The target is the HigA family addiction module antitoxin from Enterobacteriaceae.

Target sequence: MTEVYTPPAHPGEALGYELFRRGLSQAEAARLLGISAGILGRIMRETAGIAPTVAHRLELAGVGKAAEWLAMQNAFDLWRASFLNYSDVQPFPPRDVPARDVDRSE

Starting nanobody, numbered sequentially along the chain: QVQLQESGGGLVQAGGSLRLSCAASGSTGNIRVMGWYRQAPGKEREFVAAITGRGKKEYADSVKGRFTISRDNAKNTVYLQMNSLKPEDTAVYYCAVLDLTEDSTIYWGQGTQVTVSS

Computed backbone of the complex, before any changes:
């Protein structure tokens, strides 16, 4: 149902660019971020997503904004989810918007 | 390991053009980013342009609109088309790649001189 014409990139692509632009190896970047090289490596290889804690660490290290990192992750996750089976979903009935009826008459 | 072979540098007059090439060889299956840096005499090495495996291109502000980066994924080769060259573009240009092995590392070429005369 959602029309996704261009696949969103996994945040690992943007992270790879940030390391490249700054001349950082994975090991150096992991040390500066205070996370394991394994966690960083999985994000870079696009086999794990960016958790909110990593997004905050990137912002604190001067690399983008946490909200922007998470927005990339959300877009990627939504796109990936669009390939799953949702045939069990039924539409809600159309919304009726009754007159505002916050007053109760006895 | 990744080995980088640069070519295409030289002497050119202001307003002219050059095309740099850099071929990567060795264990190239995990190259994520390819690009170019440059270093003028007495200056720090600075970023020029990069291209990702998906083809996203980024440029330093000083070269936007004059330089174009491109990549041939089948040959693991990155190109830098440099147009409207200025004397300020004179530098040693280094090819660089970010490779995603277990320890992910940046590999550097030996550099190629570009000299722009006025």
């Amino acid at each position: 149902m959602t029309e996704v014409y261009t696949p969103p990139a996994h945040p690992g692509e943007a992270l790879g660019y940030e390391l490249f632009r700054r001349g950082l190896s994975q090991a150096e970047a992991a040390r500066l971020l205070g996370i394991s090289a394994g966690i960083l490596g999985r994000i870079m290889r696009e086999t794990a997503g960016i958790a909110p804690t990593v997004a905050h660490r990137l912002e604190l290290a001067g690399v983008g904004k946490a909200a922007e990192w998470l927005a990339m992750q959300n877009a990627f996750d939504l796109w990936r989810a669009s390939f799953l089976n949702y045939s069990d979903v039924q539409p809600f009935p159309p919304r009726d918007v009754p007159a505002r009826d916050v007053d109760r008459s006895e | 390991q990744v080995q980088l072979q640069e070519s295409g540098g030289g002497l050119v007059q202001a307003g002219g053009s050059l095309r740099l090439s850099c071929a990567a060889s060795g264990s190239t299956g995990n190259i994520r980013v390819m690009g170019w840096y440059r270093q003028a005499p007495g200056k720090e090495r600075e970023f020029v342009a990069a291209i990702t495996g998906r083809g996203k291109k980024e440029y330093a502000d000083s070269v936007k609109g004059r330089f174009t980066i491109s990549r041939d994924n089948a040959k693991n080769t990155v190109y830098l088309q440099m147009n409207s060259l200025k004397p300020e573009d004179t530098a040693v240009y280094y090819c660089a790649v970010l490779d995603l092995t277990e320890d992910s590392t940046i590999y550097w070429g030996q550099g190629t001189q570009v000299t722009v005369s006025s």

All structures and binding outcomes here are computed from predicted interfaces; none has been measured.

## Variant 1: T52V

Thr52 sits in CDR2 of the binder, where it hydrogen-bonds to the target's Glu13 and rests against it. The substitution trades its hydroxyl for a methyl group.

The variant is predicted to improve binding, and V52 enters the working design. Val52 gives up the hydrogen bond but lies against both Glu13 and Tyr17 of the target. Nearby, binder Arg54 loses its salt bridge to target Glu46, while its side chain reaches the backbone of Pro7 and its own backbone bonds to Glu13. A small nonpolar side chain probably suits the surface beside Tyr17 better than a polar one.

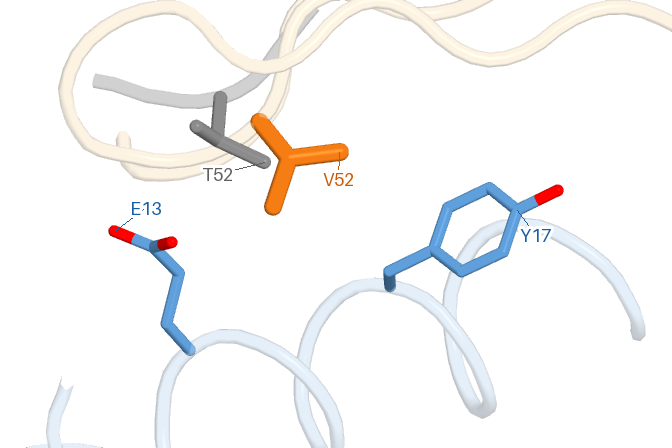
T52V in close-up with target residues Glu13 and Tyr17; the old side chain is gray, the new one orange and the target's residues blue. Dashes in these pictures mark polar contacts in a single prediction; the description keeps to bonds found in a majority of the models.

## Variant 2: V52T/E58K/T105V

Three substitutions arrive together. In the working design, Val52 touches target Glu13 and Tyr17, Glu58 in CDR2 lies against Tyr17, and Thr105 in CDR3 has no lasting contact with the target.

The calculation disfavors this variant, so the working design stands. Thr52 recovers its hydrogen bond to Glu13 but leaves Tyr17, Lys58 still lies against Tyr17, and Val105 remains without a partner. The result agrees with the first variant's preference for valine at 52, though the share due to E58K or T105V cannot be separated.

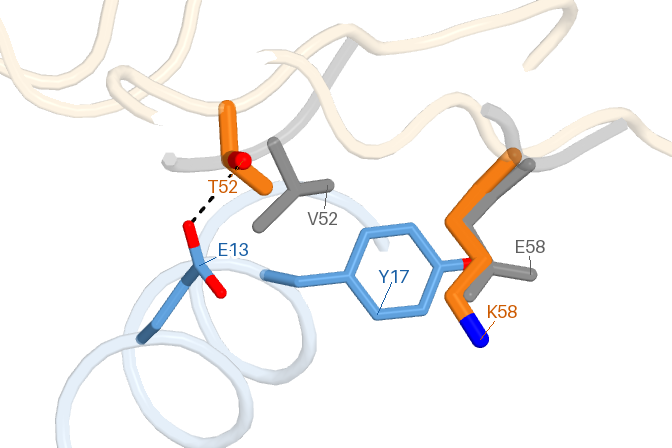
V52T and E58K in close-up, with target residues Glu13 and Tyr17.

## Variant 3: A96M/L98T/S104R

All three positions are in CDR3. Ala96 sits against the target's Phe20, Leu98 against Gly16, and Ser104 both touches Gln26 and hydrogen-bonds to it.

The modelled interaction gets much weaker, and none of the substitutions is kept. The prediction gives no dependable placement for this variant, so its new contacts cannot be read. Added bulk at 96 and 104 and lost greasiness at 98 are all plausible causes, and nothing here tells them apart.

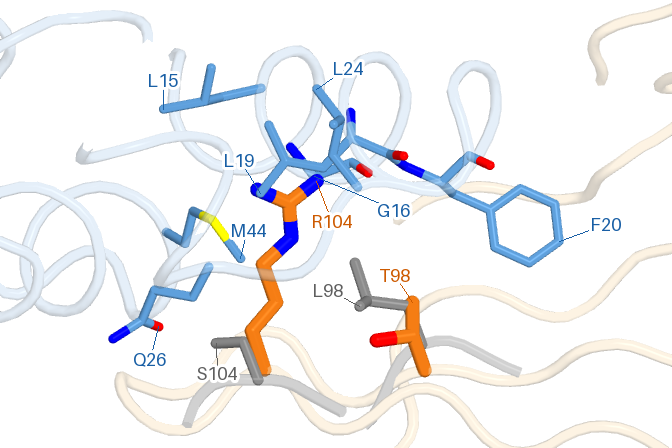
S104R and L98T laid onto the earlier design's pose, with target residues Leu15, Gly16, Leu19, Phe20, Leu24, Gln26 and Met44.

## Variant 4: S104A

Here position 104 changes alone. Ser104 still hydrogen-bonds to target Gln26 and rests against it; alanine removes the hydroxyl and little else.

The substitution is predicted to stabilize the complex, and A104 joins V52 in the working design. Ala104 holds Gln26 through its backbone and also touches Met44. Around it, binder Arg32 bonds to the backbone of Met44, the backbone of Glu102 to Arg45, and the side chain of Asp103 to Gln26. The hydroxyl seems dispensable, probably because the backbone can hold Gln26 without it.

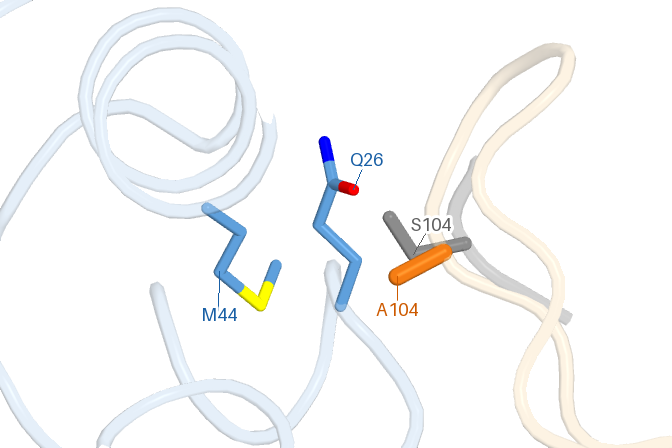
S104A in close-up, with target residues Gln26 and Met44.

## Variant 5: V33L/A96L/I106L

This variant changes three nonpolar residues to leucine. Val33 in CDR1 and Ala96 in CDR3 both sit against the target's Phe20, while Ile106 in CDR3 touches Gly23.

Binding is predicted to be severely impaired, and the working design is unchanged. Once more the modelled placement is too uncertain to yield contacts. Greasiness is preserved throughout, so side-chain size or shape is the likelier problem, with crowding near Phe20 one possibility. The three positions cannot be ranked.

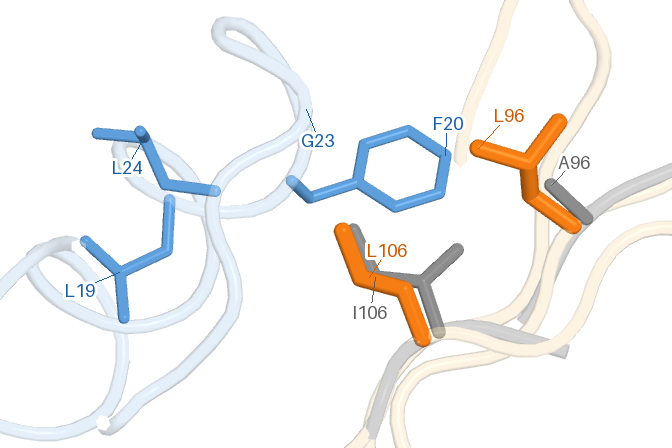
I106L and A96L in close-up, with target residues Leu19, Phe20, Gly23 and Leu24.

## Variant 6: R32I/R54S/A104G

Arg32 in CDR1 bonds to the backbone of target Met44 and forms a salt bridge with Glu46. Arg54 in CDR2 reaches the backbone of Pro7, lies against Ala9, and uses its own backbone to bond to Glu13. Ala104 holds Gln26 by its backbone and touches Met44.

Together these substitutions are favored by the calculation, and I32, S54 and G104 all enter the working design beside V52. Ile32 now rests on Met44, Ser54 bonds to Glu13 through both backbone and side chain, and Gly104 pairs backbone to backbone with Gln26. Some contacts disappear, including those of Glu102 with Arg45 and Asp103 with Gln26. Nonpolar isoleucine is a natural match for Met44, but the gain belongs to the set, not to any one member.

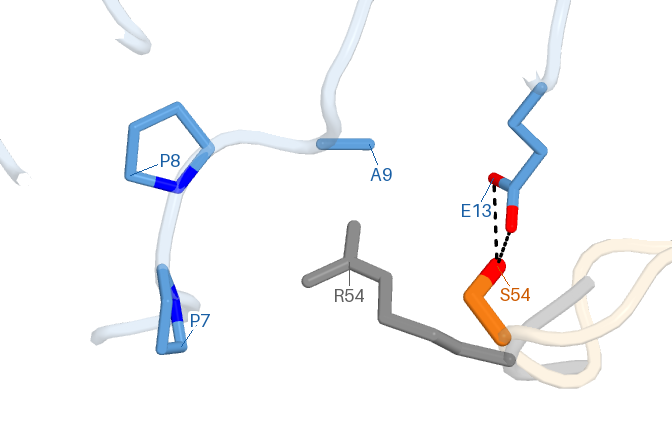
R54S in close-up, with target residues Pro7, Pro8, Ala9 and Glu13.

## Variant 7: T105R

Thr105, in CDR3, has no lasting contact with the target. Arginine offers it greater reach and a positive charge.

The calculation sees essentially no difference, and Thr105 stays. Arg105 does no more than graze the target's Ser25. With so little contact either way, the position probably lies at the margin of the interface.

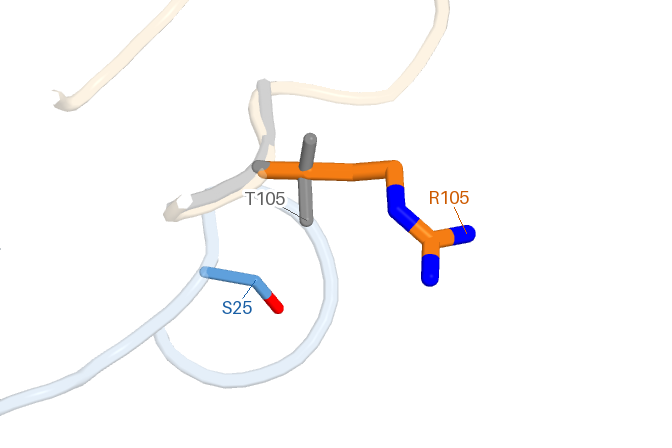
T105R in close-up, with target residue Ser25.

## Variant 8: L100R

Leu100 in CDR3 lies against the target's Met44 and Arg45, and its backbone bonds to Arg45. The substitution puts a charged side chain in its place.

The complex is predicted to be strongly destabilized, so Leu100 remains. Arg100 still touches Met44 and Arg45, but the backbone bond to Arg45 is gone and Ile32 loses Met44. New contacts from Leu98 to Phe20 and from the backbone of Thr101 to Gln26 do not make up for this. The likely reason is charge: arginine is set beside the target's own arginine, where a nonpolar side chain had been.

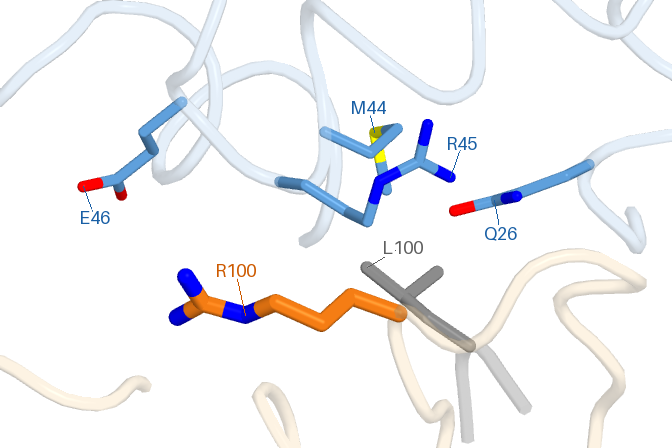
L100R in close-up, with target residues Gln26, Met44, Arg45 and Glu46.

## Variant 9: I106P

Ile106, near the end of CDR3, rests on the target's Gly23 and Leu24. Proline is also nonpolar, but it is smaller and its ring restricts the backbone.

This substitution is predicted to impair binding, and Ile106 is retained. Pro106 moves its contact to Leu24 and Ser25 and leaves Gly23, while Asp103 gains a backbone-to-backbone bond with Gln26. Isoleucine's fuller greasy surface may simply suit this patch better.

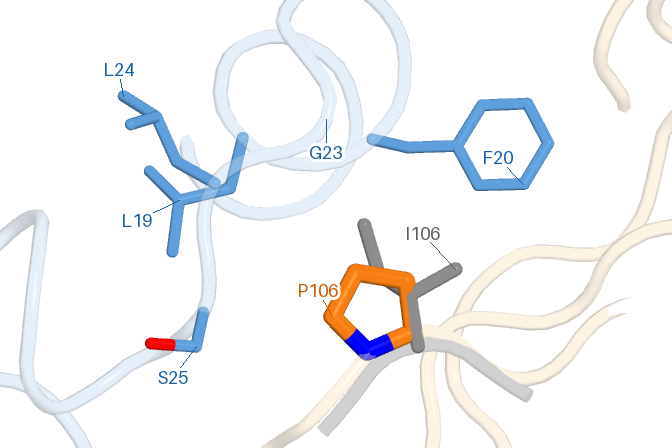
I106P in close-up, with target residues Leu19, Phe20, Gly23, Leu24 and Ser25.

## Variant 10: S54G/A96W/G104Y

Ser54 bonds to target Glu13 through backbone and side chain, Ala96 sits against Phe20, and Gly104 pairs with the backbone of Gln26. Glycine removes the first side chain; tryptophan and tyrosine bring large rings to the other two positions.

The calculation strongly disfavors the combination, and the working design holds. No reliable arrangement emerges from which to read contacts. Large rings replacing two of the smallest residues may be too much to fit, but the three effects remain tangled.

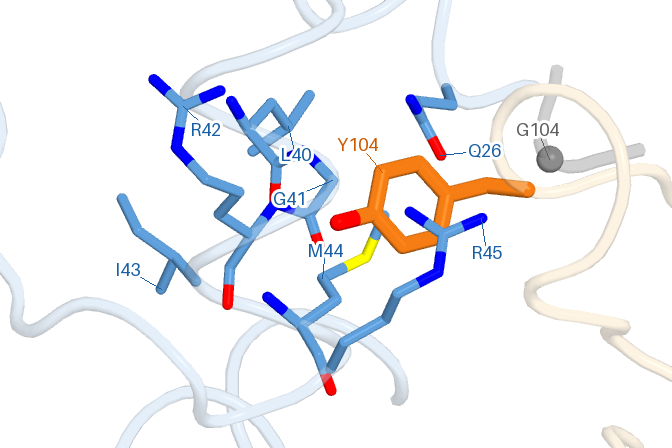
G104Y laid onto the earlier design's pose, with target residues Gln26, Leu40, Gly41, Arg42, Ile43, Met44 and Arg45.

## Variant 11: N30S/I32R/V52T

Asn30 in CDR1 has no lasting target contact, Ile32 rests on Met44, and Val52 lies against Glu13. The substitutions at 32 and 52 restore the starting residues.

The modelled interaction becomes far weaker, and all three substitutions are dropped. Yet the polar contacts return: Arg32 bonds to the Met44 backbone and forms a salt bridge with Glu46, and Thr52 bonds to Glu13. Ser30 still has no partner. Perhaps these polar links do not repay the lost nonpolar surface, though the variant cannot say which position matters most.

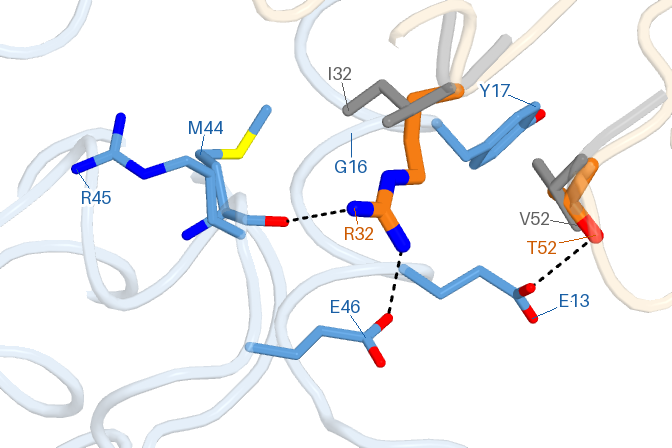
I32R and V52T in close-up, with target residues Glu13, Gly16, Tyr17, Met44, Arg45 and Glu46.

## Variant 12: D103L

Asp103 in CDR3 only brushes the target's Gln26 and Ala27. Leucine replaces its negative charge with a greasy side chain.

Predicted binding is about level with that of the working design, which keeps Asp103. Leu103 brushes the same two residues just as lightly, so neither charge nor greasiness appears to count for much here.

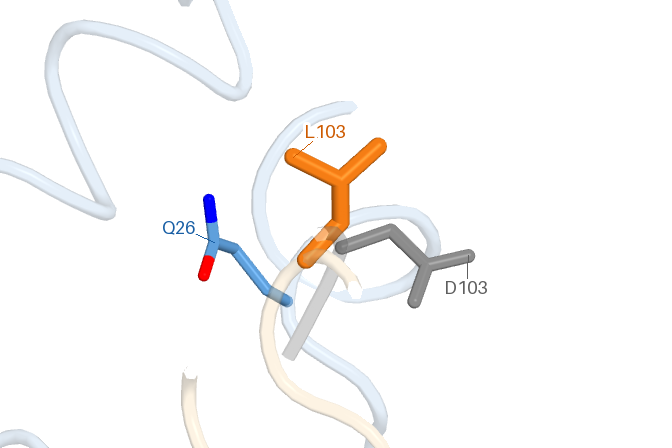
D103L in close-up, with target residue Gln26.

## Variant 13: G104N

Gly104 pairs backbone to backbone with the target's Gln26. Asparagine adds a polar side chain at this point of close approach.

Binding is predicted to suffer badly, and Gly104 stays. Asn104 lies against Gln26, but the backbone pairing is lost. The added side chain probably gets in the way of that approach; as a single substitution, this places the effect at 104 itself.

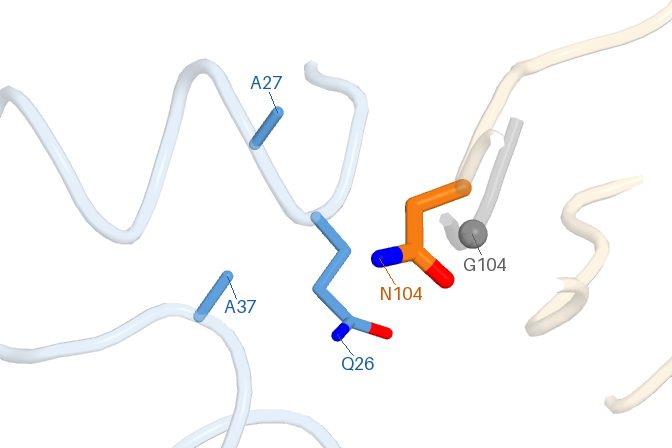
G104N in close-up, with target residues Gln26, Ala27 and Ala37.

## Variant 14: V97W

Val97 in CDR3 makes only glancing contact with the target's Phe20. Tryptophan is far larger and aromatic.

The variant is strongly disfavored by the calculation, leaving Val97 in place. Trp97 meets Phe20 just as lightly as before, so the contacts do not explain the result. Its bulk may instead disturb the binder's own loop.

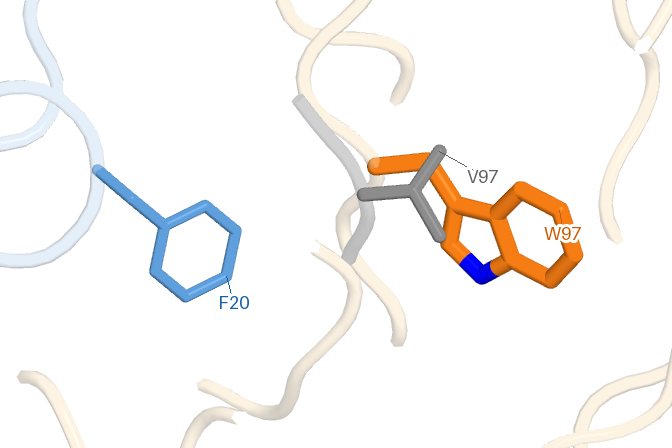
V97W in close-up, with target residue Phe20.

## Variant 15: S54H

Ser54 bonds to target Glu13 with both backbone and side chain. Histidine is larger and can still form hydrogen bonds.

The complex is predicted to be destabilized, and Ser54 is kept. His54 retains the backbone bond to Glu13, but its side chain bonds to Glu46 instead. Val52 regains Tyr17, while binder Tyr37 loses its bond to the backbone of Gly23. The compact serine probably serves Glu13 better than a larger ring does.

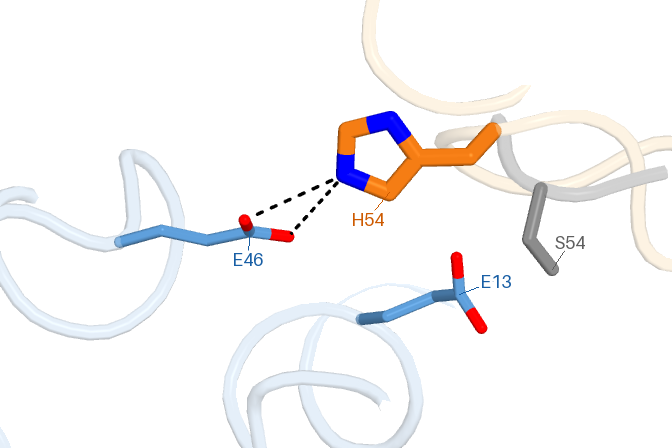
S54H in close-up, with target residues Glu13 and Glu46.

## Variant 16: V52Y

Val52 rests against the target's Glu13. Tyrosine brings a broad aromatic ring to the same place.

A large loss of binding is predicted, and Val52 remains. Tyr52 does touch both Glu13 and Tyr17, but Val33 leaves Gly16 and Tyr37 loses the Gly23 backbone. The ring is probably too big for this site, gaining its own contact at its neighbors' expense.

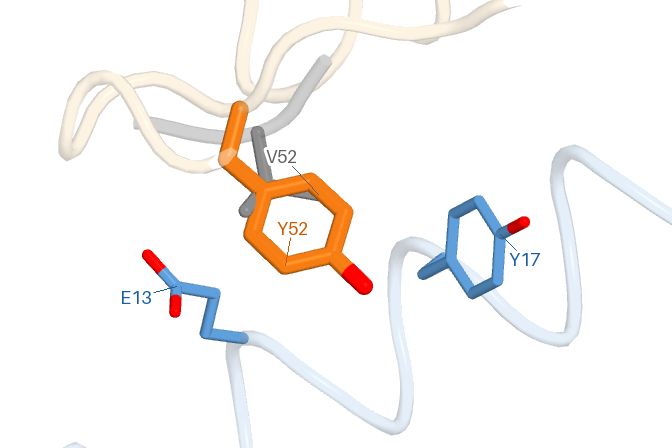
V52Y in close-up, with target residues Glu13 and Tyr17.

## Variant 17: G35L/T101L/I106H

Gly35 in CDR1 skims the target's Phe20, Thr101 in CDR3 skims Arg45, and Ile106 rests on Gly23 and Leu24. Two positions become leucine, and the third becomes histidine.

The calculation turns sharply against this variant, and no substitution is carried forward. Its placement is too uncertain for contacts to be described. Bulk at 35 and polarity at 106 are both reasonable suspects, but they were not tested apart here.

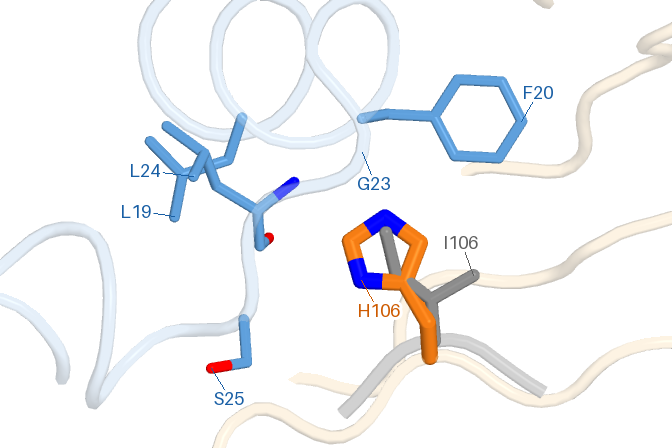
I106H laid onto the earlier design's pose, with target residues Leu19, Phe20, Gly23, Leu24 and Ser25.

## Variant 18: G35R

This variant changes Gly35 alone, replacing a residue that has no side chain and just skims target Phe20 with long, charged arginine.

The complex is predicted to be greatly destabilized, and Gly35 stays. The model again offers no trustworthy pose. Lack of room for a large side chain is the simplest inference.

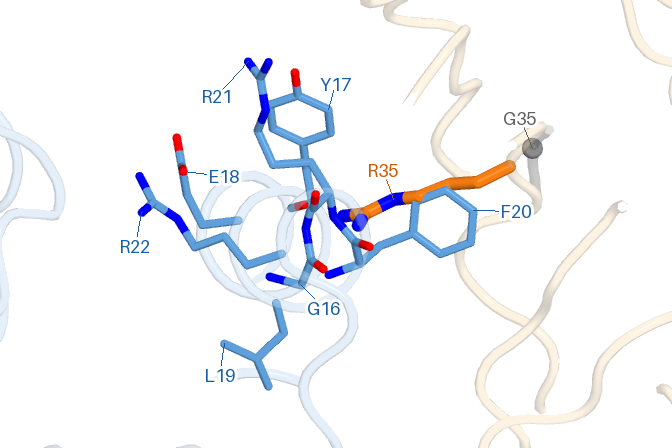
G35R laid onto the earlier design's pose, with target residues Gly16, Tyr17, Glu18, Leu19, Phe20, Arg21 and Arg22.

## The final working design

The best design is the one reached with R32I/R54S/A104G. Relative to the start it carries R32I/T52V/R54S/S104G, and its predicted binding is far stronger.

Final sequence: QVQLQESGGGLVQAGGSLRLSCAASGSTGNIIVMGWYRQAPGKEREFVAAIVGSGKKEYADSVKGRFTISRDNAKNTVYLQMNSLKPEDTAVYYCAVLDLTEDGTIYWGQGTQVTVSS

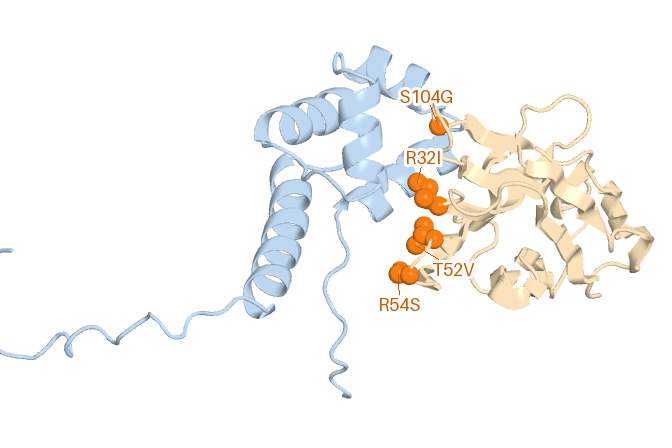
The whole final complex, with the target pale blue, the binder pale orange, and the side chains that differ from the start shown as orange spheres.

## What this target wants from a binder

The predictions favor a compact, largely nonpolar surface around the target's Phe20. Binder Val33, Phe47, Ala96 and framework Tyr37 all meet it, and Tyr37 adds bonds to the backbone of Phe20, Arg21 and Gly23. Larger residues at 96 appear only in failed combinations, so keeping alanine is prudent rather than proven. Gly35 should stay small: arginine alone is strongly disfavored there.

At 52, beside Glu13 and Tyr17, a small nonpolar valine is favored over threonine and much larger tyrosine. At 54, serine suits Glu13 better than histidine; its advantage over arginine was seen only within a combination. Near Met44 and Arg45, Leu100 should remain nonpolar, and a positive charge there is best avoided. Ile32 also suits Met44, though its benefit was never isolated.

Position 104 needs a very small residue that lets the backbone reach Gln26. Alanine improves on serine, glycine arrives with a further combined gain, and asparagine is costly. Ile106 fits Gly23 and Leu24 better than proline. Val97 should not become tryptophan, even though its target contact is slight. Positions 103 and 105 tolerate the single changes tried, but offer little predicted gain.